A glutamate sat on a helix among largely hydrophobic neighbours at the modelled binding site on ComA operon protein 2 from Liquorilactobacillus, the target of this nanobody (VHH) design. None of the binders was made or assayed, and all structures and binding effects are predictions.

Target sequence: MNLLEYLHIKVTKESKQQVILSIDVSEKIMQPFGIVHGGINTILAETAASMLANLNAPIGSVAIGVSINTNHLLPTTTGRIDAIANPIKIGNKIQVLTVTTFAYPQKIKTSQSIVTTTFHKK

Starting nanobody: QLQLVESGGGLVQAGGSLRLSCTASGSWFAMGWFRQGPGKEREFVAVIFRASGSTYYVDSVKGRFTISRDNAKNTLYLQMNSLKSEDTAVYYCAATLFMTRNSEFYWGKGTRVTVSS

A model of the two together, with the target as the first chain:
């Protein structure tokens, strides 16, 4: 069992060009401490970006998070949240990725994150 | 290989407090605590993410336990307040170095917490 399973995060797309994660906000374990809204966006962003960066890592290396900046655009509502990670730059030392979260069913953009990683040899 | 060294376990009265520590030998994506009570399966307790500092807790410890870190010492803490007999368990520090679909945890050897009535 891995961290995604403990957090109830589903991987709906996983490729070198895009990672999409999904979580069902209606699960009551994520209420009422704000973590369902603001904190969940940042956790999803960090996770999606880390997966995307690792899919692009050279053999024998892993991507390690350096920084994350999340802008909360609209409040998270009930339902489902998708986090969509895309690369901005995949450099040999520094990777820059963007992650946008959307709340469903209304498809409202709730946050946008910029994530920086670095490749580190295993 | 990432090494995790726990400390801080012991015997404490119900309603008391205890702080666990875990020192990591290297970088990590997420670190956290799991516990295994007598005759029970190992269960998730809390996690902190390295880059954002975001935290997540199992419902049974929310409001009582606080996970935190000291980046300078590469050390993870679990502050356990208002302890109950059901918190009696071996507490394991755990870490992931990166996130993939099949990421496994690195584990410490565990530290025992016993909460007496």
């Amino acid at each position: 069992m891995n961290l995604l399973e403990y957090l109830h995060i589903k991987v709906t797309k996983e490729s070198k060009q895009q990672v999409i994660l999904s979580i069902d906000v209606s699960e009551k374990i994520m209420q009422p401490f704000g973590i369902v809204h603001g904190g969940i966006n940042t956790i999803l962003a960090e996770t999606a970006a880390s997966m995307l960066a690792n899919l692009n890592a050279p053999i024998g290396s892993v991507a390690i998070g350096v920084s994350i900046n999340t802008n909360h655009l609209l409040p998270t509502t009930t339902g489902r949240i998708d986090a969509i990670a895309n690369p901005i730059k995949i450099g040999n030392k520094i990777q820059v990725l963007t992650v946008t979260t959307f709340a469903y069913p209304q498809k409202i953009k709730t946050s946008q994150s910029i994530v920086t990683t670095t490749f580190h040899k295993k | 290989q990432l090494q995790l060294v726990e400390s801080g376990g012991g015997l404490v009265q119900a309603g008391g407090s205890l702080r666990l520590s875990c020192t990591a030998s290297g970088s990590w994506f997420a670190m956290g605590w799991f516990r295994q009570g007598p005759g029970k399966e190992r269960e998730f307790v809390a996690v902190i993410f390295r880059a954002s500092g975001s935290t997540y807790y199992v419902d049974s410890v929310k409001g009582r336990f606080t996970i935190s870190r000291d980046n300078a010492k590469n050390t993870l803490y679990l502050q356990m307040n208002s302890l109950k007999s059901e918190d009696t368990a071996v507490y394991y520090c755990a870490a992931t170095l990166f996130m993939t679909r099949n990421s496994e945890f690195y584990w410490g050897k565990g530290t025992r917490v016993t909460v007496s009535s």

Residues are numbered sequentially along each chain, not by an antibody scheme. Every swap was in the binder, and each mutant was built from and compared with the working design, the best one up to that point.

The first mutant carried p.Phe105Tyr, at a ring that lay against target Asn2, Leu3 and Tyr6. The swap was predicted to weaken binding greatly, and the starting nanobody remained the working design. No reliable pose emerged, but the added hydroxyl may have been costly to bury without a partner.

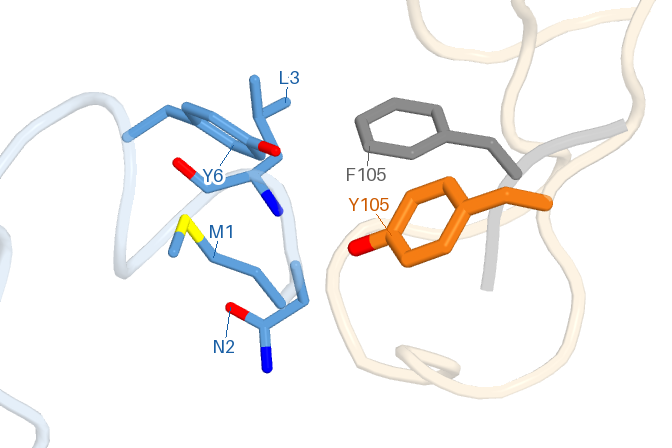
Swap p.Phe105Tyr overlaid on the earlier pose, with the old side chain gray, the new one orange and target Met1, Asn2, Leu3 and Tyr6 blue. These views use one predicted model apiece and draw its polar contacts as dashes; the text goes by what most predictions agree on, which may be fewer bonds.

Next, p.Ser27Phe changed a serine with no lasting target contact, and p.Tyr56Asp a tyrosine resting on target Leu7. The pair was predicted to impair binding severely and was dropped. The complex could not be modelled with confidence. A carboxylate beside leucine was a plausible cost, though neither swap was tried alone.

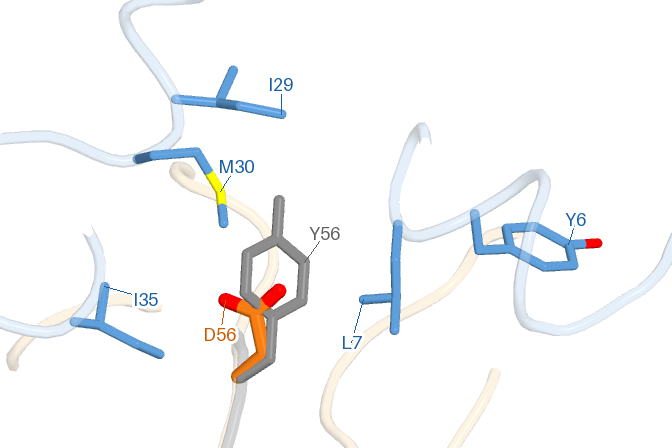
Swap p.Tyr56Asp overlaid on the earlier pose, near target Tyr6, Leu7 and Ile35.

The swap p.Ser103Ala removed the hydroxyl from a residue that only grazed target Asn2. Predicted binding was essentially unchanged, and the working design kept its serine. Alanine grazed the same residue, suggesting that the hydroxyl contributed little.

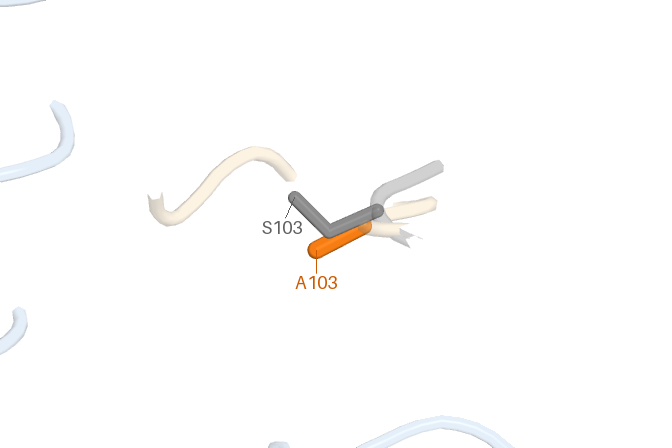
Swap p.Ser103Ala, with no target residue near enough to draw.

With p.Phe49Leu, a branched side chain replaced a ring touching target Leu3, Leu7, Ile43 and Glu46. This was predicted to weaken binding sharply and was not kept. The pose was uncertain, but in this design the ring probably filled space that leucine could not.

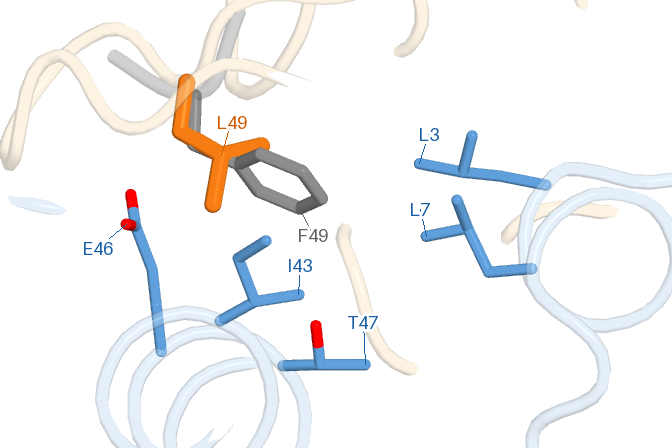
Swap p.Phe49Leu overlaid on the earlier pose, among target Leu3, Leu7, Ile43 and Glu46.

Another mutant combined p.Phe98Met, at a contact with target Val62, and p.Phe105Tyr, beside target Asn2, Leu3 and Tyr6. It was predicted to impair binding heavily and was set aside. No dependable pose was found. The tyrosine had been as damaging alone, so the methionine's effect remained unknown.

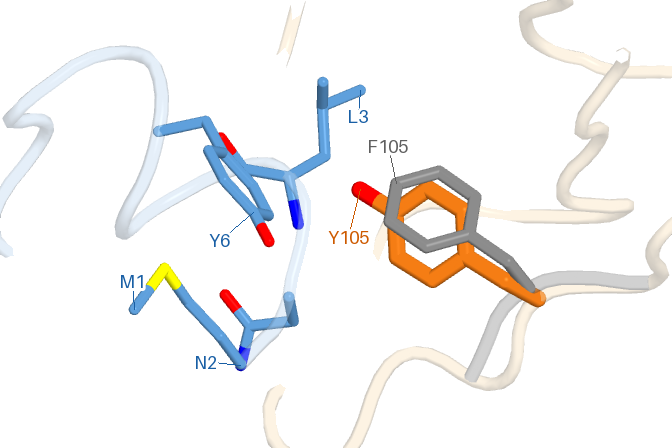
Swap p.Phe105Tyr overlaid on the earlier pose, beside target Asn2, Leu3 and Tyr6.

The swap p.Ser52Asn altered a serine that hydrogen-bonded to target Glu46 through both backbone and side chain. It was predicted to weaken binding greatly, so serine stayed. The new contacts could not be established, but the longer amide may have been unable to reproduce the hydroxyl's close fit to the carboxylate.

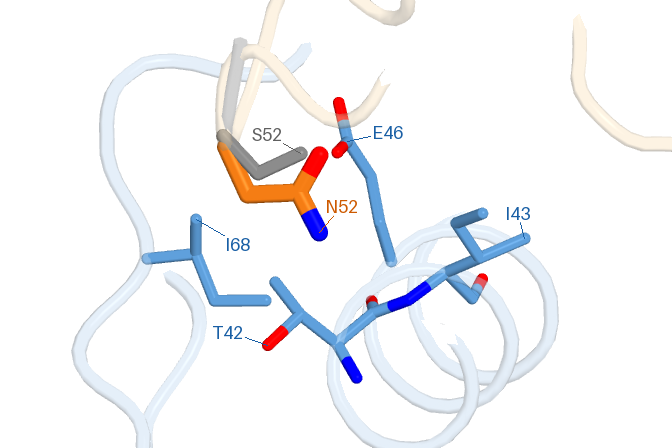
Swap p.Ser52Asn overlaid on the earlier pose, near target Thr42, Glu46 and Ile68.

The swaps p.Phe29Met, p.Ser52Thr, p.Tyr56Trp and p.Arg101Leu came together. On the target, the phenylalanine had touched Glu46 and Ser50, the serine Glu46, and the tyrosine Leu7, while the arginine had met Asn2 and Val11 and formed a salt bridge with Glu14. The set was predicted to impair binding severely and was discarded. It gave no trustworthy pose. Leucine could not keep the salt bridge, one of several possible causes.

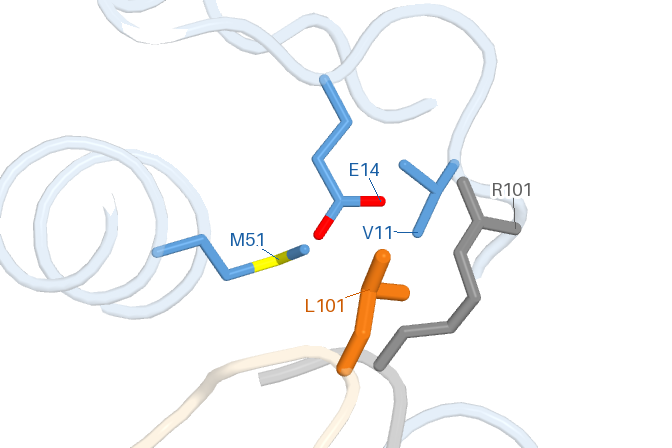
Swap p.Arg101Leu overlaid on the earlier pose, near target Val11, Glu14 and Met51.

The next mutant joined p.Phe49Leu, p.Arg50Gly, p.Ser54Glu and p.Phe98Arg. Binder Phe49 had sat among target Leu3, Leu7, Ile43 and Glu46, while the others had, respectively, brushed target Glu46, touched Ile43 and touched Val62. Together they were predicted to weaken binding greatly, and none was kept. The binder's placement was unclear. The leucine alone could have explained the loss, and a new glutamate near target Glu46 may have added repulsion.

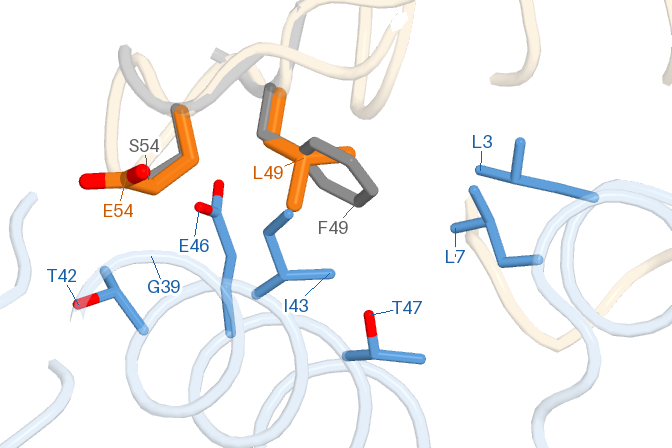
Swaps p.Phe49Leu and p.Ser54Glu overlaid on the earlier pose, near target Leu7, Ile43 and Glu46.

Then came p.Ser27Phe, p.Ala30Ile, p.Ser52Met and p.Met99Leu. Binder Ser27 had no stable partner, Ala30 skimmed target Leu3, Ser52 bonded to target Glu46, and Met99 nestled among target Leu3, Leu4, Thr47 and Met51. The mutant was predicted to impair binding heavily and went no further. Its pose was unreliable, leaving the lost Ser52 hydroxyl as a reasonable but unproven explanation.

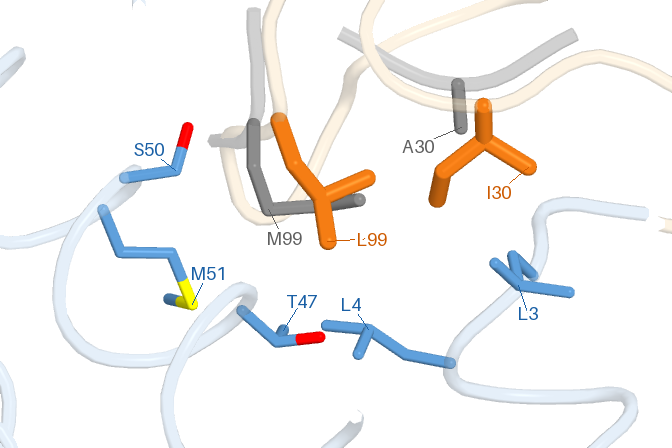
Swaps p.Met99Leu and p.Ala30Ile, with target Leu3, Leu4, Thr47 and Met51.

On its own, p.Arg101Ala shortened the residue whose backbone bonded to target Asn2 and whose side chain reached target Val11 and Glu14. It was predicted to weaken binding sharply, and arginine was retained. No convincing complex emerged, probably because a methyl group offered neither the charge pairing nor the long packing surface.

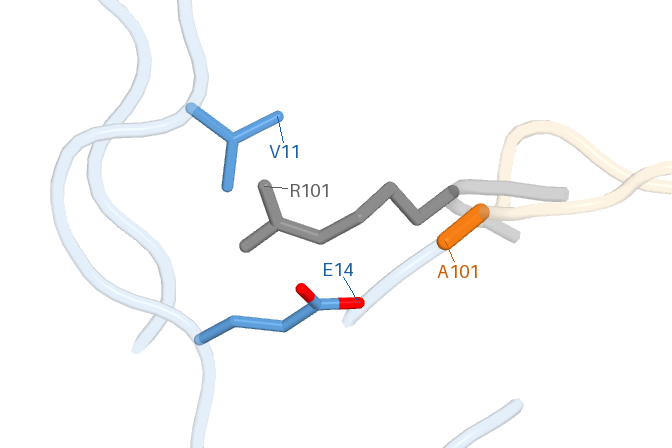
Swap p.Arg101Ala overlaid on the earlier pose, facing target Val11 and Glu14.

A further mutant carried p.Ser27Val, p.Ala51Gly, p.Thr96Val and p.Phe98Arg. The serine and threonine had lacked steady contacts, the alanine's backbone had bonded to target Glu46, and the phenylalanine had leaned on target Val62. The combination was predicted to improve binding and became the working design.

Binder Val27 now touched target Ile64 and His120, Val96 reached target Leu3, and Gly51 preserved the backbone bond. Binder Arg98 lay against target Asn54 and Val62, although close to the like charge of target Lys122. Elsewhere, binder Tyr56 gained target Pro32 and Phe33, and target Leu3 exchanged binder Phe49 for Phe29. Added hydrophobic packing probably helped, but no single swap could be credited.

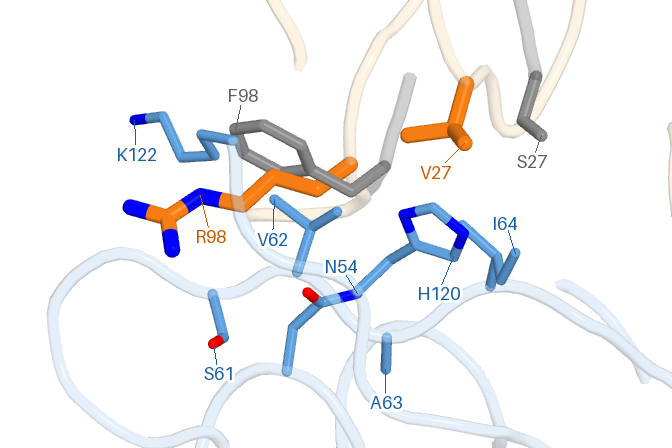
Swaps p.Phe98Arg and p.Ser27Val, with target Asn54, Val62, Ile64, His120 and Lys122.

On that background, p.Phe29Tyr changed a ring contacting target Leu3, Glu46, Thr47 and Ser50, and p.Phe105Arg one contacting target Asn2, Leu3 and Tyr6. The pair was predicted to impair binding severely and was rejected. No firm pose resulted. Both swaps put polar groups near target Leu3, where burial may have been unfavorable.

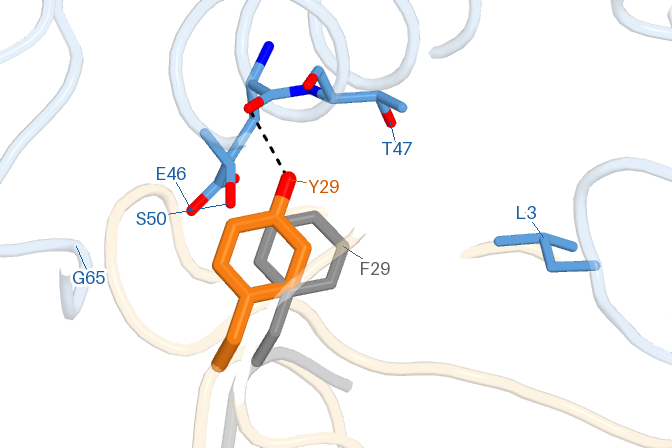
Swap p.Phe29Tyr, with target Leu3, Glu46, Thr47 and Ser50.

The following mutant combined p.Val27Ser, p.Phe49Leu, p.Arg98Gly and p.Ser103Ala. On the target, the valine had touched Ile64 and His120, the phenylalanine Leu7, Ile43 and Glu46, and the arginine Asn54 and Val62. The serine by now shared a backbone hydrogen bond with target Leu3. These swaps were predicted to weaken binding greatly, and the working design stood. The pose was unresolved, but shrinking several packing side chains at once probably removed too much surface.

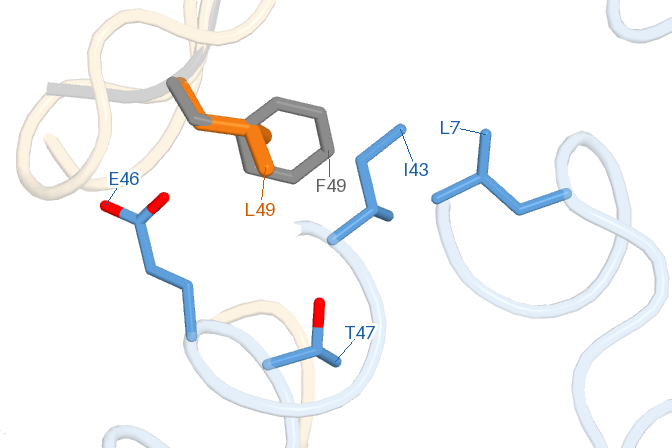
Swap p.Phe49Leu overlaid on the earlier pose, beside target Leu7, Ile43 and Glu46.

The swap p.Tyr56Asn, at a ring against target Leu7, Pro32 and Phe33, was paired with p.Asn102Tyr, at a glancing contact with target Asn2. The mutant was predicted to impair binding heavily and was dropped. It could not be placed reliably. A small amide may have covered that hydrophobic patch poorly, though the new tyrosine could also have contributed.

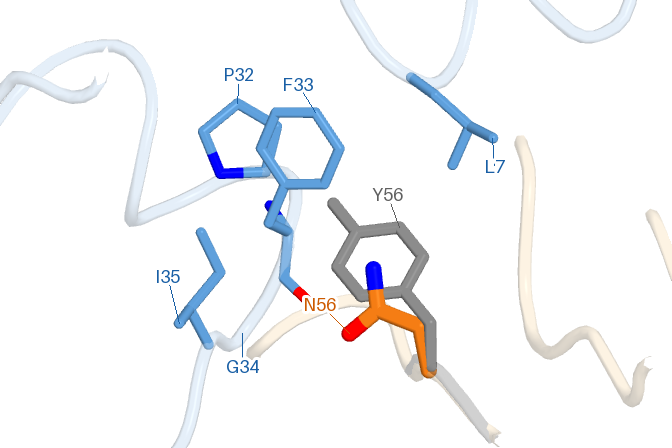
Swap p.Tyr56Asn overlaid on the earlier pose, near target Leu7, Pro32 and Phe33.

The single swap p.Ala30Leu enlarged a residue that scarcely reached target Leu3. It was predicted to strengthen binding and was carried forward. The leucine packed against target Leu3, plausibly filling a hydrophobic gap. Nearby contacts shifted too: binder Phe44, Val47 and Phe49 gained target Phe33, while Phe44 left target Tyr6, and binder Phe49 and Tyr56 left target Leu7.

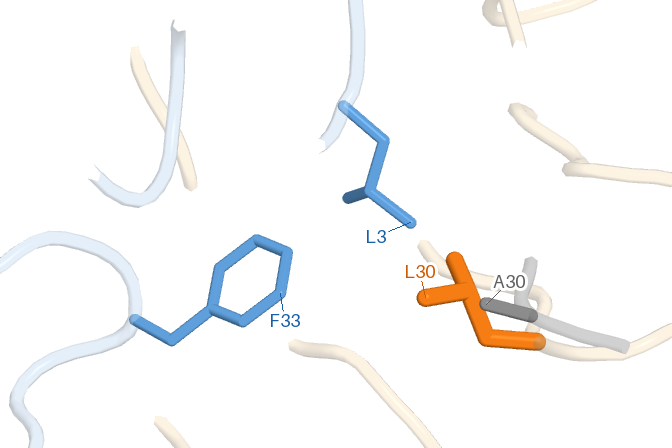
Swap p.Ala30Leu, with target Leu3 and Phe33.

Next were p.Leu30Tyr, p.Phe49Tyr, p.Tyr56Lys and p.Thr100Phe. On the target, the leucine had touched Leu3, the phenylalanine Phe33, Ile43 and Glu46, and the tyrosine Phe33 and Ile43, while the threonine had grazed Leu4 and Met51. The set was predicted to weaken binding severely and was not adopted. With no credible pose, crowding and buried polar groups were only possible explanations.

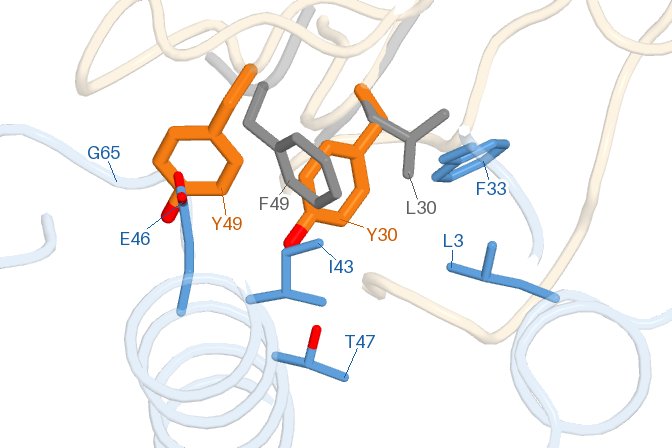
Swaps p.Phe49Tyr and p.Leu30Tyr overlaid on the earlier pose, near target Leu3, Phe33, Ile43 and Glu46.

Another mutant paired p.Arg101Ser with p.Phe105Met. The arginine had engaged target Asn2, Val11 and Glu14, and the phenylalanine had rested on target Met1 and Leu3, with a backbone bond to Met1. The pair was predicted to impair binding greatly and was discarded. The pose was doubtful, but the result fitted the earlier alanine swap in suggesting a need for arginine's reach and charge.

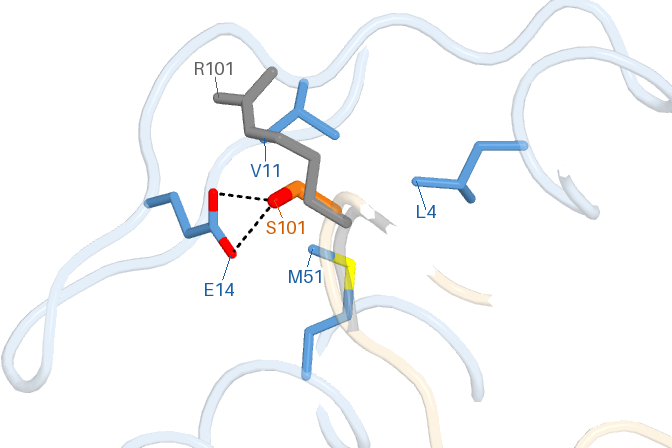
Swap p.Arg101Ser, with target Leu4, Val11, Glu14 and Met51.

The swaps p.Phe49Leu and p.Ser103Ala were then made together. The ring had touched target Phe33, Ile43 and Glu46, and the serine's backbone had bonded to target Asn2 and Leu3. This mutant was predicted to improve binding and became the working design.

Binder Ala103 kept those backbone bonds, and Leu49 touched only target Glu46. Binder Leu30 gained target Phe33, binder Phe34 gained target Met1, and binder Tyr56 moved from target Ile43 to Ile35. Both swaps had appeared together in a much poorer mutant, so context evidently mattered. Binder Leu30 may have made the large ring dispensable, although the contacts did not fully explain the gain.

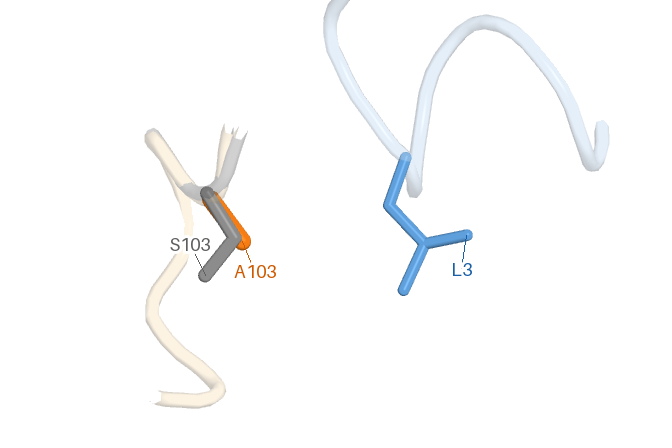
Swap p.Ser103Ala, beside target Leu3.

That mutant was the best overall. Relative to the start, it carried p.Ser27Val, p.Ala30Leu, p.Phe49Leu, p.Ala51Gly, p.Thr96Val, p.Phe98Arg and p.Ser103Ala, which together were predicted to strengthen binding greatly, with a confidently modelled interface.

Final nanobody: QLQLVESGGGLVQAGGSLRLSCTASGVWFLMGWFRQGPGKEREFVAVILRGSGSTYYVDSVKGRFTISRDNAKNTLYLQMNSLKSEDTAVYYCAAVLRMTRNAEFYWGKGTRVTVSS

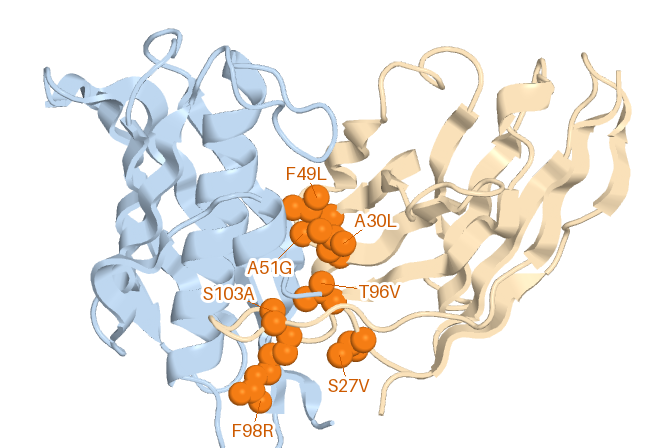
The whole final complex, with the target pale blue, the binder pale orange and side chains that differ from the start as orange spheres.

Overall, the predictions favored a hydrophobic enclosure for target Leu3, built from binder Phe29, Leu30, Val96, Met99 and Phe105. They also favored specific polar anchors: a small hydroxyl at binder Ser52 for target Glu46, and a long positive side chain at binder Arg101 for target Glu14. At the edges, the preferred design placed aromatic Tyr56 against target Phe33 and Ile35, Val27 against target Ile64 and His120, and Arg98 against target Asn54 and Val62, though these positions were only varied alongside others. Binder positions 51 and 103 bonded through their backbones, so small residues sufficed.

The predictions disfavored a hydroxyl on binder Phe105, a larger residue at Ser52 and a shorter, uncharged one at Arg101. Less directly, they argued against putting polar or charged groups into the hydrophobic patches. At binder position 49, leucine was favored only together with Ala103 and after the surrounding packing had been built up.